The target is a MEDS domain-containing protein from Bacillaceae.

Target sequence: MDSLIVDLYHEYKKNNGGHICYLYNQEENYINNAVSFISAGIRNGDFIFLLENDRNLRLIQERLHKEFSTDQLSNLLVMNNYDFYYAQGNFHPHIVVSEFLKTLEPHLEKKTSISTWGLVEWREDKEIYEKLAEYEQIVDKSVNEKGILSVCVYPAGKTPGSFRKALHNCHNIVINDEEVMHLS

Starting minibinder: MEIKEILKKIKPEAKKSDEEGYWYLRAKYENYSVNLRIEGPDEFSDEELVKILEKRIKNKKQLELAYEVAQNYGDKRMEKIFEKLAKKLEKK

Structure prediction before any mutation:
Amino acid sequence: MDSLIVDLYHEYKKNNGGHICYLYNQEENYINNAVSFISAGIRNGDFIFLLENDRNLRLIQERLHKEFSTDQLSNLLVMNNYDFYYAQGNFHPHIVVSEFLKTLEPHLEKKTSISTWGLVEWREDKEIYEKLAEYEQIVDKSVNEKGILSVCVYPAGKTPGSFRKALHNCHNIVINDEEVMHLS
Amino acid sequence: MEIKEILKKIKPEAKKSDEEGYWYLRAKYENYSVNLRIEGPDEFSDEELVKILEKRIKNKKQLELAYEVAQNYGDKRMEKIFEKLAKKLEKK
């Protein structure tokens, strides 16, 4: 009936937020899951912060505009992921998290339900996986403390095994397109 | 120092990587910078890219820098797109 991501949306909203890592394998499944998560958020009246590349944004927004009115979409904030993560020229974990929380602050003050969906894309800079792990650790603490539901998305085929272990350590749950992933 | 002289040191690199391809542009001059990456540019019409870039380019100086870089790199499609965007912004 519902996808795993929709079931997790409802579960974590009941538990006042959470931090989901989504390691996707199939682009079509990914777009379907993104649309499903965002749609659930819209129906719940969430403020939704969506960070995606322009190609995915077009695909997602085309699907959402077929289902929702302009008024229903007014709580959806969309930004290009590369512009957001690399606003300072390089990836700076503490600055990026600071900007993330600053964006959400007005909605936290209003006690609006908040959901985020962010596709993480990076340059192969020196120490990038250490910086990404640091970023995710700070996000994990922040979203769980503040009752935010956040999905951080990574392409499985571009995510090295040692970094996947770091992702498991700083998220409440790690999923792929259809099921929960376990460290075993 | 003219933008063209600065751009000789920092040139954009447009390339297709893997099977998805992308276009990117990096330049910095004084207090102005442009740092753009577009996934799948061939999947968009020129009009769609103008709309996208209107949201992503924050001011006229960034646009001027981007345009000079595109010209220096010889990217005719992006030159036309930045020209269309510049004309659109002149009407504001």

Every structure and outcome here is a computed prediction, not a measurement.

The binder's Phe44, in a loop, rests against target Asp54, Arg55 and Arg58, and its Ile52, in helix 2, also meets Asp54. Does changing phenylalanine 44 to tryptophan and isoleucine 52 to alanine improve on the start? No, it is predicted to be a large step backward, with no reliable binding pose. The larger ring and shorter helix residue may both spoil the fit around Asp54. The start remains the incumbent, the best design so far.

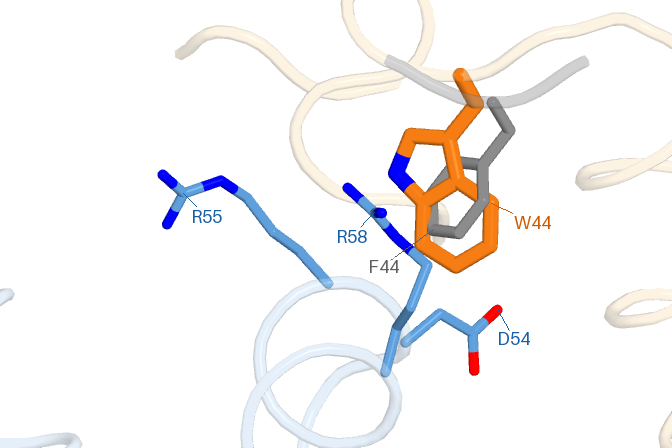
Phenylalanine 44 to tryptophan, with the old side chain gray, the new one orange, and target Asp54, Arg55 and Arg58 blue. Only one of the repeated predictions is pictured each time, with dashes for its possible hydrogen bonds; the discussion ignores those that don't recur across predictions.

Binder Arg26, on strand 2, lies near the similarly charged target Arg123. Binder Arg56, in helix 2, forms salt bridges with target Asp54 and Asp83 and hydrogen-bonds to Asn80. With arginine 26 to histidine and arginine 56 to isoleucine, is predicted binding up, down or flat? Sharply down, and the binder's placement becomes uncertain. A likely cause is that isoleucine cannot replace Arg56's polar bonds.

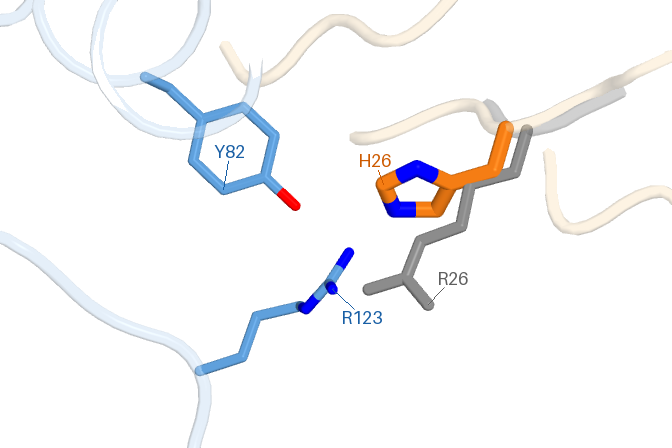
Arginine 26 to histidine, overlaid on the incumbent's pose near target Tyr82 and Arg123.

The binder's loop residue Glu20 has no steady partner, its Arg37 on strand 3 leans on target Tyr82, and its Phe44 covers the Asp54 patch. Do glutamate 20 to isoleucine, arginine 37 to valine and phenylalanine 44 to aspartate cost us anything? Yes, much predicted binding is lost, and no convincing complex forms. The shorter residues at 37 and 44 probably give up useful packing.

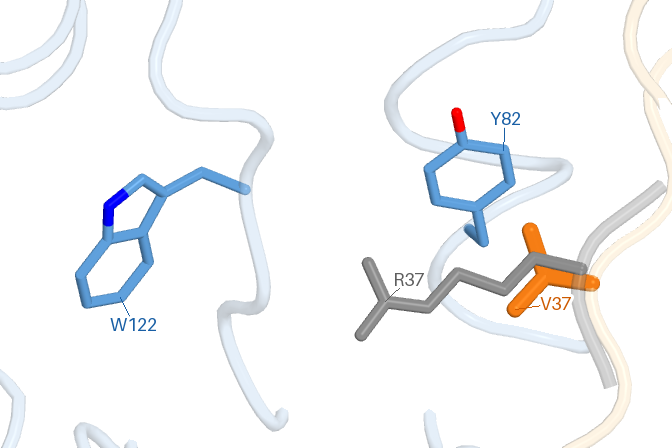
Arginine 37 to valine, overlaid on the incumbent's pose near target Tyr82 and Trp122.

Binder Asn35, on strand 3, only grazes the surface around target Tyr82, while binder Phe44 and Arg56 both engage target Asp54. Are asparagine 35 to glycine, phenylalanine 44 to leucine and arginine 56 to lysine favourable or unfavourable? Strongly unfavourable in the prediction, which settles on no pose. Glycine may loosen the strand, and leucine and lysine may lack the necessary shapes.

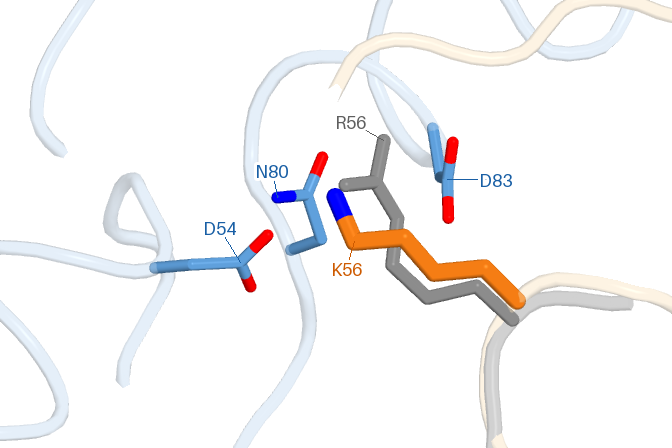
Arginine 56 to lysine, overlaid on the incumbent's pose near target Asp54, Asn80 and Asp83.

Binder Tyr24, on strand 2, makes no lasting contact. Binder Glu39, on strand 3, touches target Asn53 and sits near another acid, target Glu121. Are tyrosine 24 to phenylalanine and glutamate 39 to aspartate an improvement? Yes, a predicted improvement, and both are kept. Phe24 now lies against target Tyr82 and Arg123, while Asp39 keeps the same neighbours. Losing the hydroxyl may let the ring settle in, though neither mutation is tested alone.

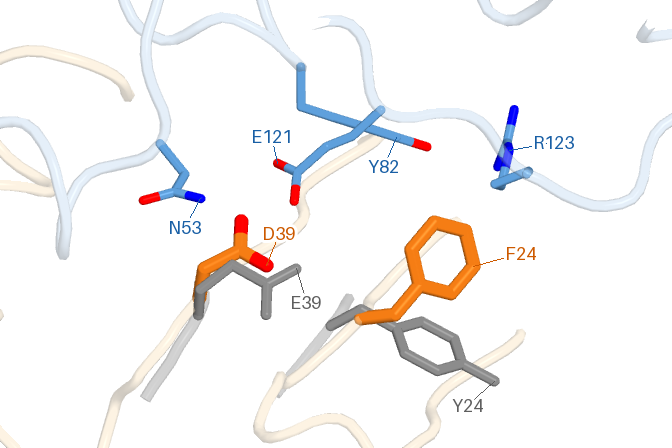
Glutamate 39 to aspartate and tyrosine 24 to phenylalanine, with target Asn53, Tyr82, Glu121 and Arg123.

The incumbent's Asn35 now hydrogen-bonds to target Tyr82 and the backbone of Tyr86 and Gly89, and its Phe44 and Ile52 still meet target Asp54. Which way does binding move with asparagine 35 to phenylalanine, phenylalanine 44 to leucine and isoleucine 52 to leucine? Far down, as modelled. Phe35 contacts target Tyr82, Tyr86 and Arg123 without those hydrogen bonds. Leu52 retains Asp54, but Leu44 reaches only target Arg58, which loses its salt bridge to binder Glu48 while gaining one to binder Glu43. The new contacts apparently fail to repay the losses.

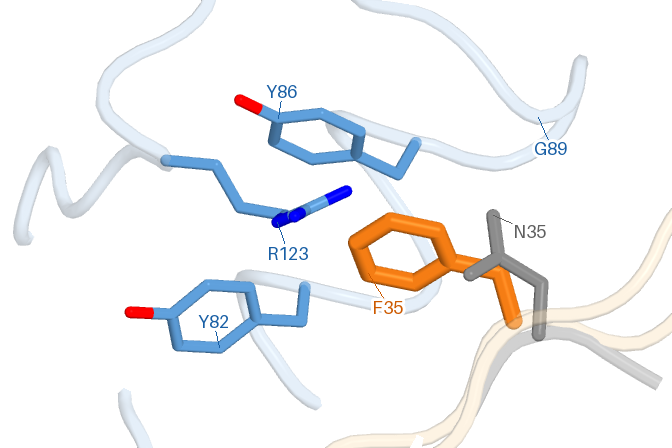
Asparagine 35 to phenylalanine, with target Tyr82, Tyr86, Gly89 and Arg123.

The binder's Leu36, on strand 3, brushes target Tyr82 and Asp83, its Asp39 touches target Asn53, and its Phe44 spans the Asp54 patch. Is there a price for leucine 36 to alanine, aspartate 39 to asparagine and phenylalanine 44 to glutamine? Yes, predicted binding falls heavily, leaving no dependable pose. Losing hydrophobic bulk may outweigh any eased repulsion from target Glu121.

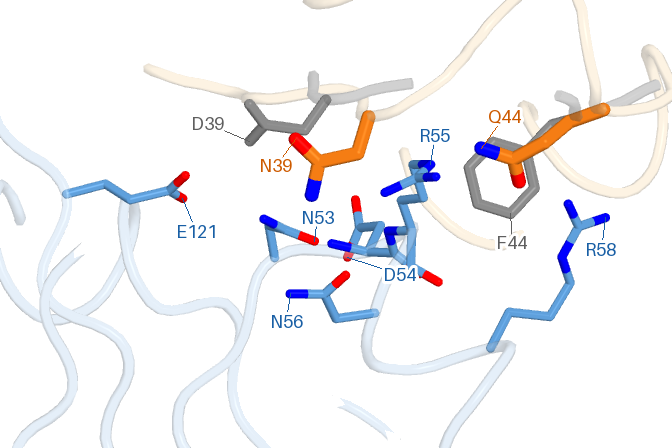
Aspartate 39 to asparagine and phenylalanine 44 to glutamine, overlaid on the incumbent's pose near target Asn53, Asp54, Arg55, Arg58 and Glu121.

Binder Lys15, on strand 1, has no stable contact, whereas binder Asn35 and Arg37 both meet target Tyr82. Are lysine 15 to tyrosine, asparagine 35 to serine and arginine 37 to lysine favourable or unfavourable? Favourable, by prediction, and this mutant becomes the incumbent. Tyr15 hydrogen-bonds to target Arg123, Ser35 keeps the bond to Tyr82, and Lys37 stays on Tyr82 while pairing with target Glu121. Binder Glu13 and Glu20 gain salt bridges to target Arg123 and Lys158, respectively. Better charge pairing plausibly contributes.

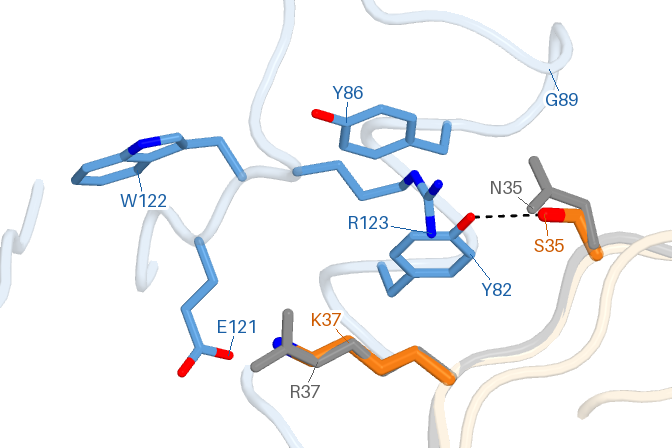
Asparagine 35 to serine and arginine 37 to lysine, with target Tyr82, Tyr86, Gly89, Glu121 and Arg123.

Beside the binder's Lys37, paired with target Glu121, its Leu36 skims target Tyr82 and Asp83, and its loop residue Gly40 grazes target Arg55. Do leucine 36 to phenylalanine, lysine 37 to tryptophan and glycine 40 to asparagine improve on the incumbent? No, they are a large predicted setback, without a trustworthy pose. Tryptophan cannot keep the salt bridge, and the added bulk may crowd the strand.

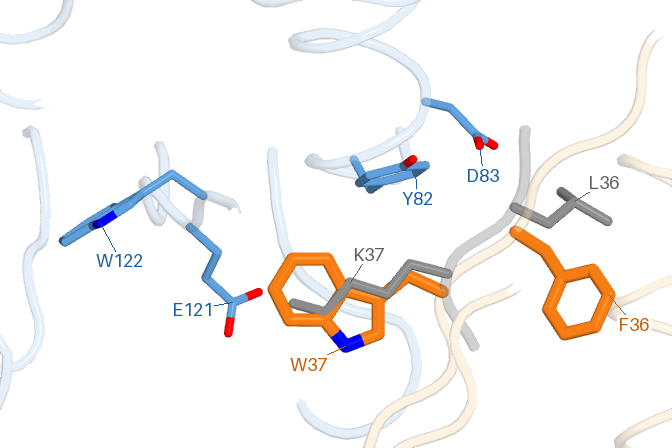
Lysine 37 to tryptophan and leucine 36 to phenylalanine, with target Tyr82, Asp83, Glu121 and Trp122.

Binder Tyr15 and Glu20 hold target Arg123 and Lys158. The binder's loop residue Glu43 pairs with target Arg55 and has a backbone hydrogen bond to Arg58. Do tyrosine 15 to asparagine, glutamate 20 to glutamine and glutamate 43 to leucine leave predicted binding up, down or flat? Steeply down. Asn15 loses contact, Gln20 scarcely reaches Lys158, and Leu43 keeps packing and the backbone bond but no salt bridge. Packing seems a poor substitute for these polar links.

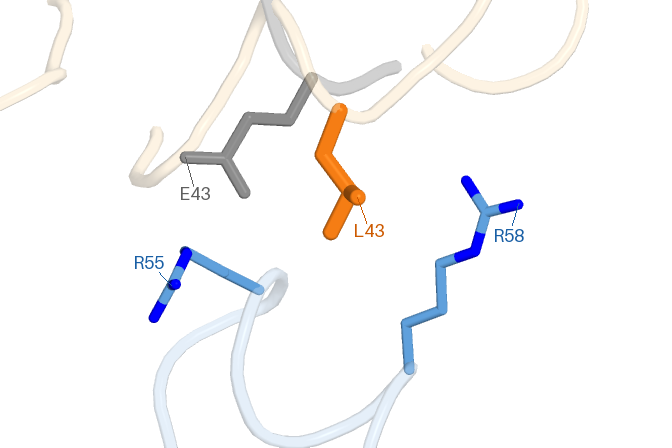
Glutamate 43 to leucine, with target Arg55 and Arg58.

Binder Glu13, on strand 1, pairs with target Arg123, as binder Glu20 and Glu43 do with target Lys158 and Arg55. Do we lose anything with glutamate 13 to isoleucine, glutamate 20 to histidine and glutamate 43 to histidine? Yes, a great deal of predicted binding, along with any clear pose. Removing acids that face basic residues probably weakens the attraction.

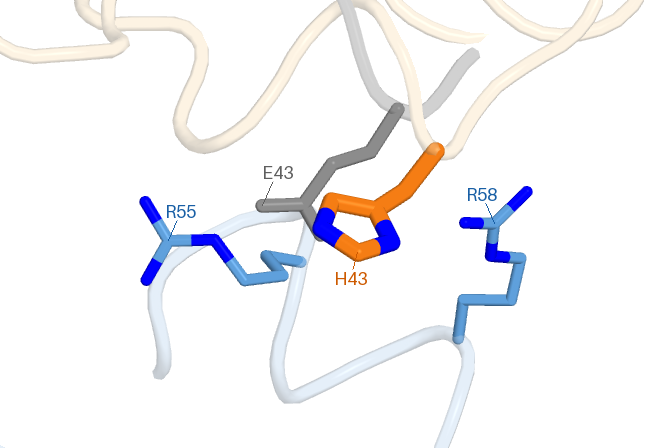
Glutamate 43 to histidine, overlaid on the incumbent's pose near target Arg55 and Arg58.

The binder's Glu20 pairs with target Lys158, its Ile52 touches target Asp54, and its Arg56 bridges Asp54 and Asp83. Are glutamate 20 to aspartate, isoleucine 52 to leucine and arginine 56 to asparagine favourable or unfavourable? Very unfavourable, as computed, and the binder cannot be placed reliably. Asparagine lacks arginine's reach and charge, making it the leading suspect.

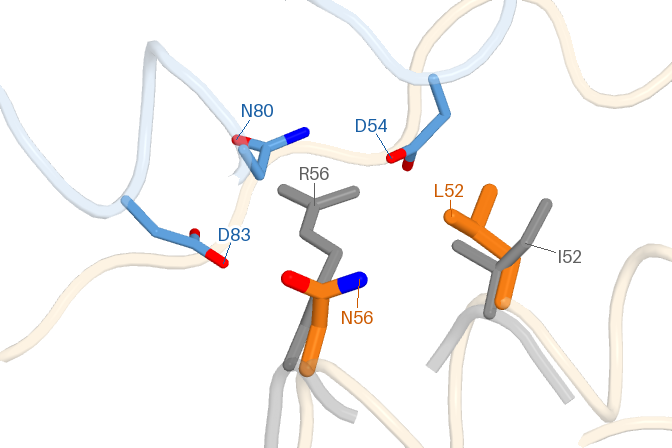
Arginine 56 to asparagine and isoleucine 52 to leucine, overlaid on the incumbent's pose near target Asp54, Asn80 and Asp83.

Target Arg123 meets binder Glu13 and Phe24, while target Tyr82 meets Phe24 and, faintly, binder Leu36. Is a mutant with glutamate 13 to tyrosine, phenylalanine 24 to isoleucine and leucine 36 to phenylalanine an improvement? No, it is predicted to bind far worse, with no settled arrangement. Branched isoleucine may be unable to mimic the flat ring, though the other mutations could matter too.

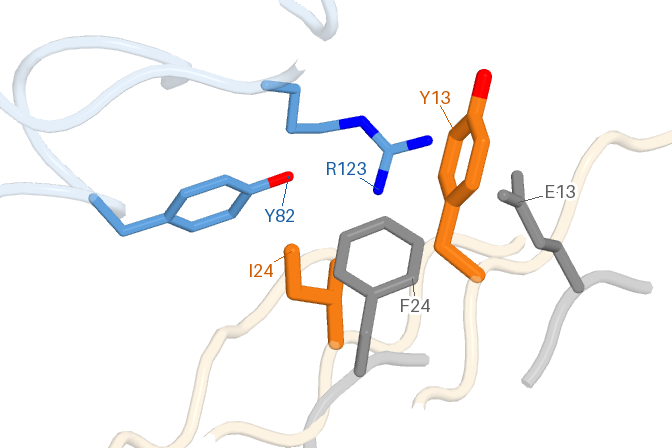
Phenylalanine 24 to isoleucine and glutamate 13 to tyrosine, overlaid on the incumbent's pose near target Tyr82 and Arg123.

The binder's Ser35 bonds to target Tyr82, its Asp39 touches target Asn53, and its Arg56 holds target Asp54 and Asp83. Where do serine 35 to phenylalanine, aspartate 39 to glutamate and arginine 56 to tyrosine send predicted binding? Far down, with no credible pose. Aromatic rings probably suit neither the small polar site at 35 nor the acidic surroundings of 56.

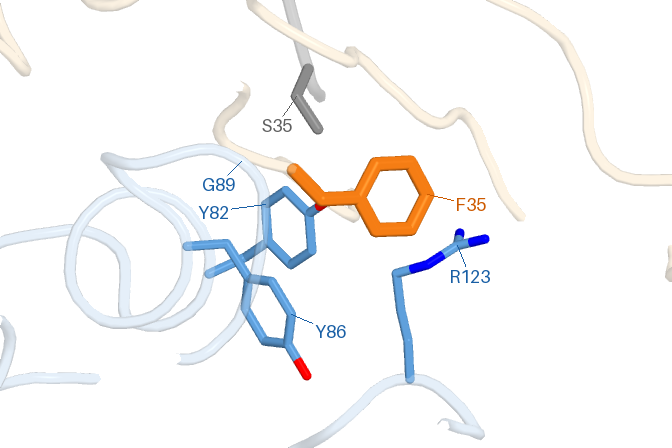
Serine 35 to phenylalanine, overlaid on the incumbent's pose near target Tyr82, Tyr86, Gly89 and Arg123.

Binder Glu20 and Glu43 pair with target Lys158 and Arg55, and binder Phe24 rests on target Tyr82 and Arg123. Do glutamate 20 to glutamine, phenylalanine 24 to methionine and glutamate 43 to alanine carry a cost? Yes, a large predicted loss. Both salt bridges vanish, and Met24 retains only Tyr82. Binder Glu13, Tyr15 and Lys37 also lose polar links, suggesting that the disturbance spreads.

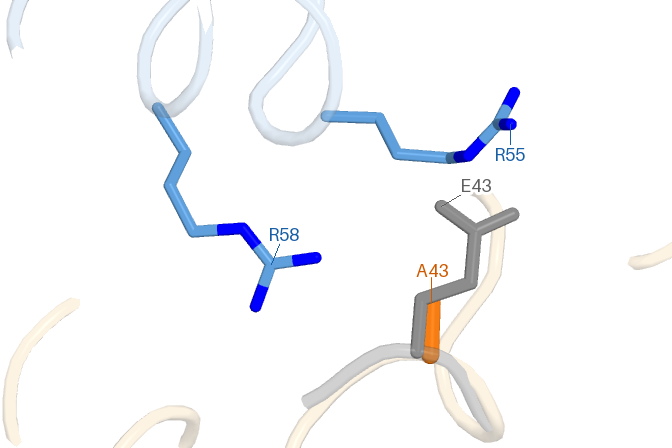
Glutamate 43 to alanine, with target Arg55 and Arg58.

Binder Arg26 still faces the positive target Arg123, while binder Pro41, in a loop, and Ala86, in helix 4, have no steady target contact. Are arginine 26 to glutamate, proline 41 to valine and alanine 86 to leucine favourable or unfavourable? Favourable in the prediction, and all are kept. Glu26 forms a salt bridge with Arg123, which releases binder Glu13 and Tyr15. Turning repulsion into attraction is the likeliest explanation. Val41 and Leu86 do not engage the target, so contacts cannot explain any contribution of theirs.

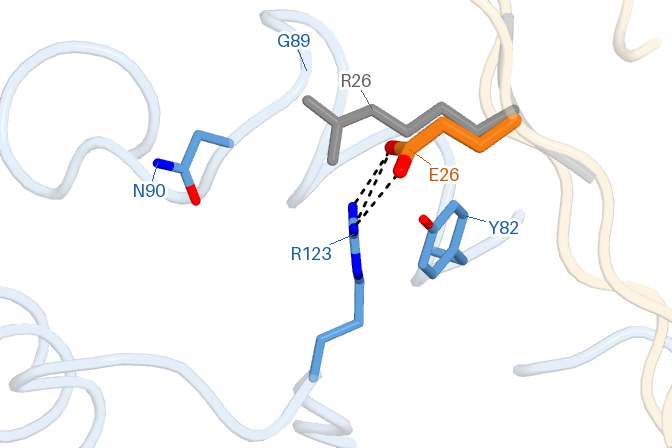
Arginine 26 to glutamate, with target Tyr82, Gly89, Asn90 and Arg123.

This mutant is the best overall, predicted to bind far better than the start and with a confidently modelled interface.

Final sequence: MEIKEILKKIKPEAYKSDEEGYWFLEAKYENYSVSLKIDGVDEFSDEELVKILEKRIKNKKQLELAYEVAQNYGDKRMEKIFEKLLKKLEKK

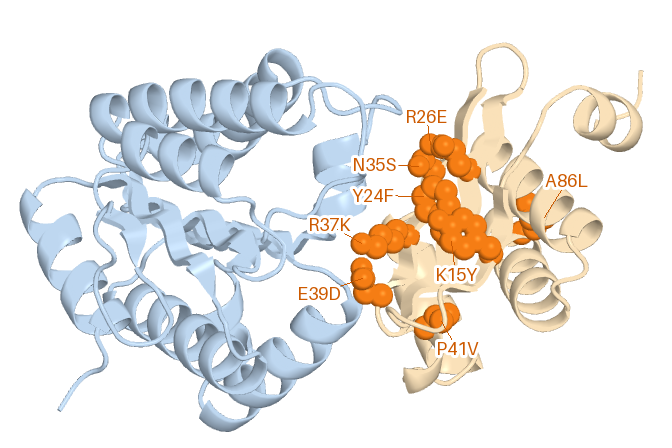
The final complex, with the target pale blue, the binder pale orange and side chains that differ from the start as orange spheres.

Against this target, the predictions favour a binder with arginine at 56 to engage target Asp54, Asn80 and Asp83. They favour phenylalanine at 44 across target Asp54, Arg55 and Arg58, supported by isoleucine at 52 and by acids at 43 and 48 near those arginines. Around target Tyr82, they prefer a small hydrogen-bonding residue at 35 and lysine at 37. An acid at 26 suits target Arg123, and aspartate at 39 fits against target Asn53 despite nearby Glu121. Binder Phe24, Tyr15 and Glu20 make contacts along the way, though these are not steady in the final model.

The predictions disfavour replacing binder Phe44 or Arg56, putting bulky rings at 35 to 37, and stripping the acids that face the target's basic residues. Because every mutant combines mutations, each of these preferences is an inference from combinations.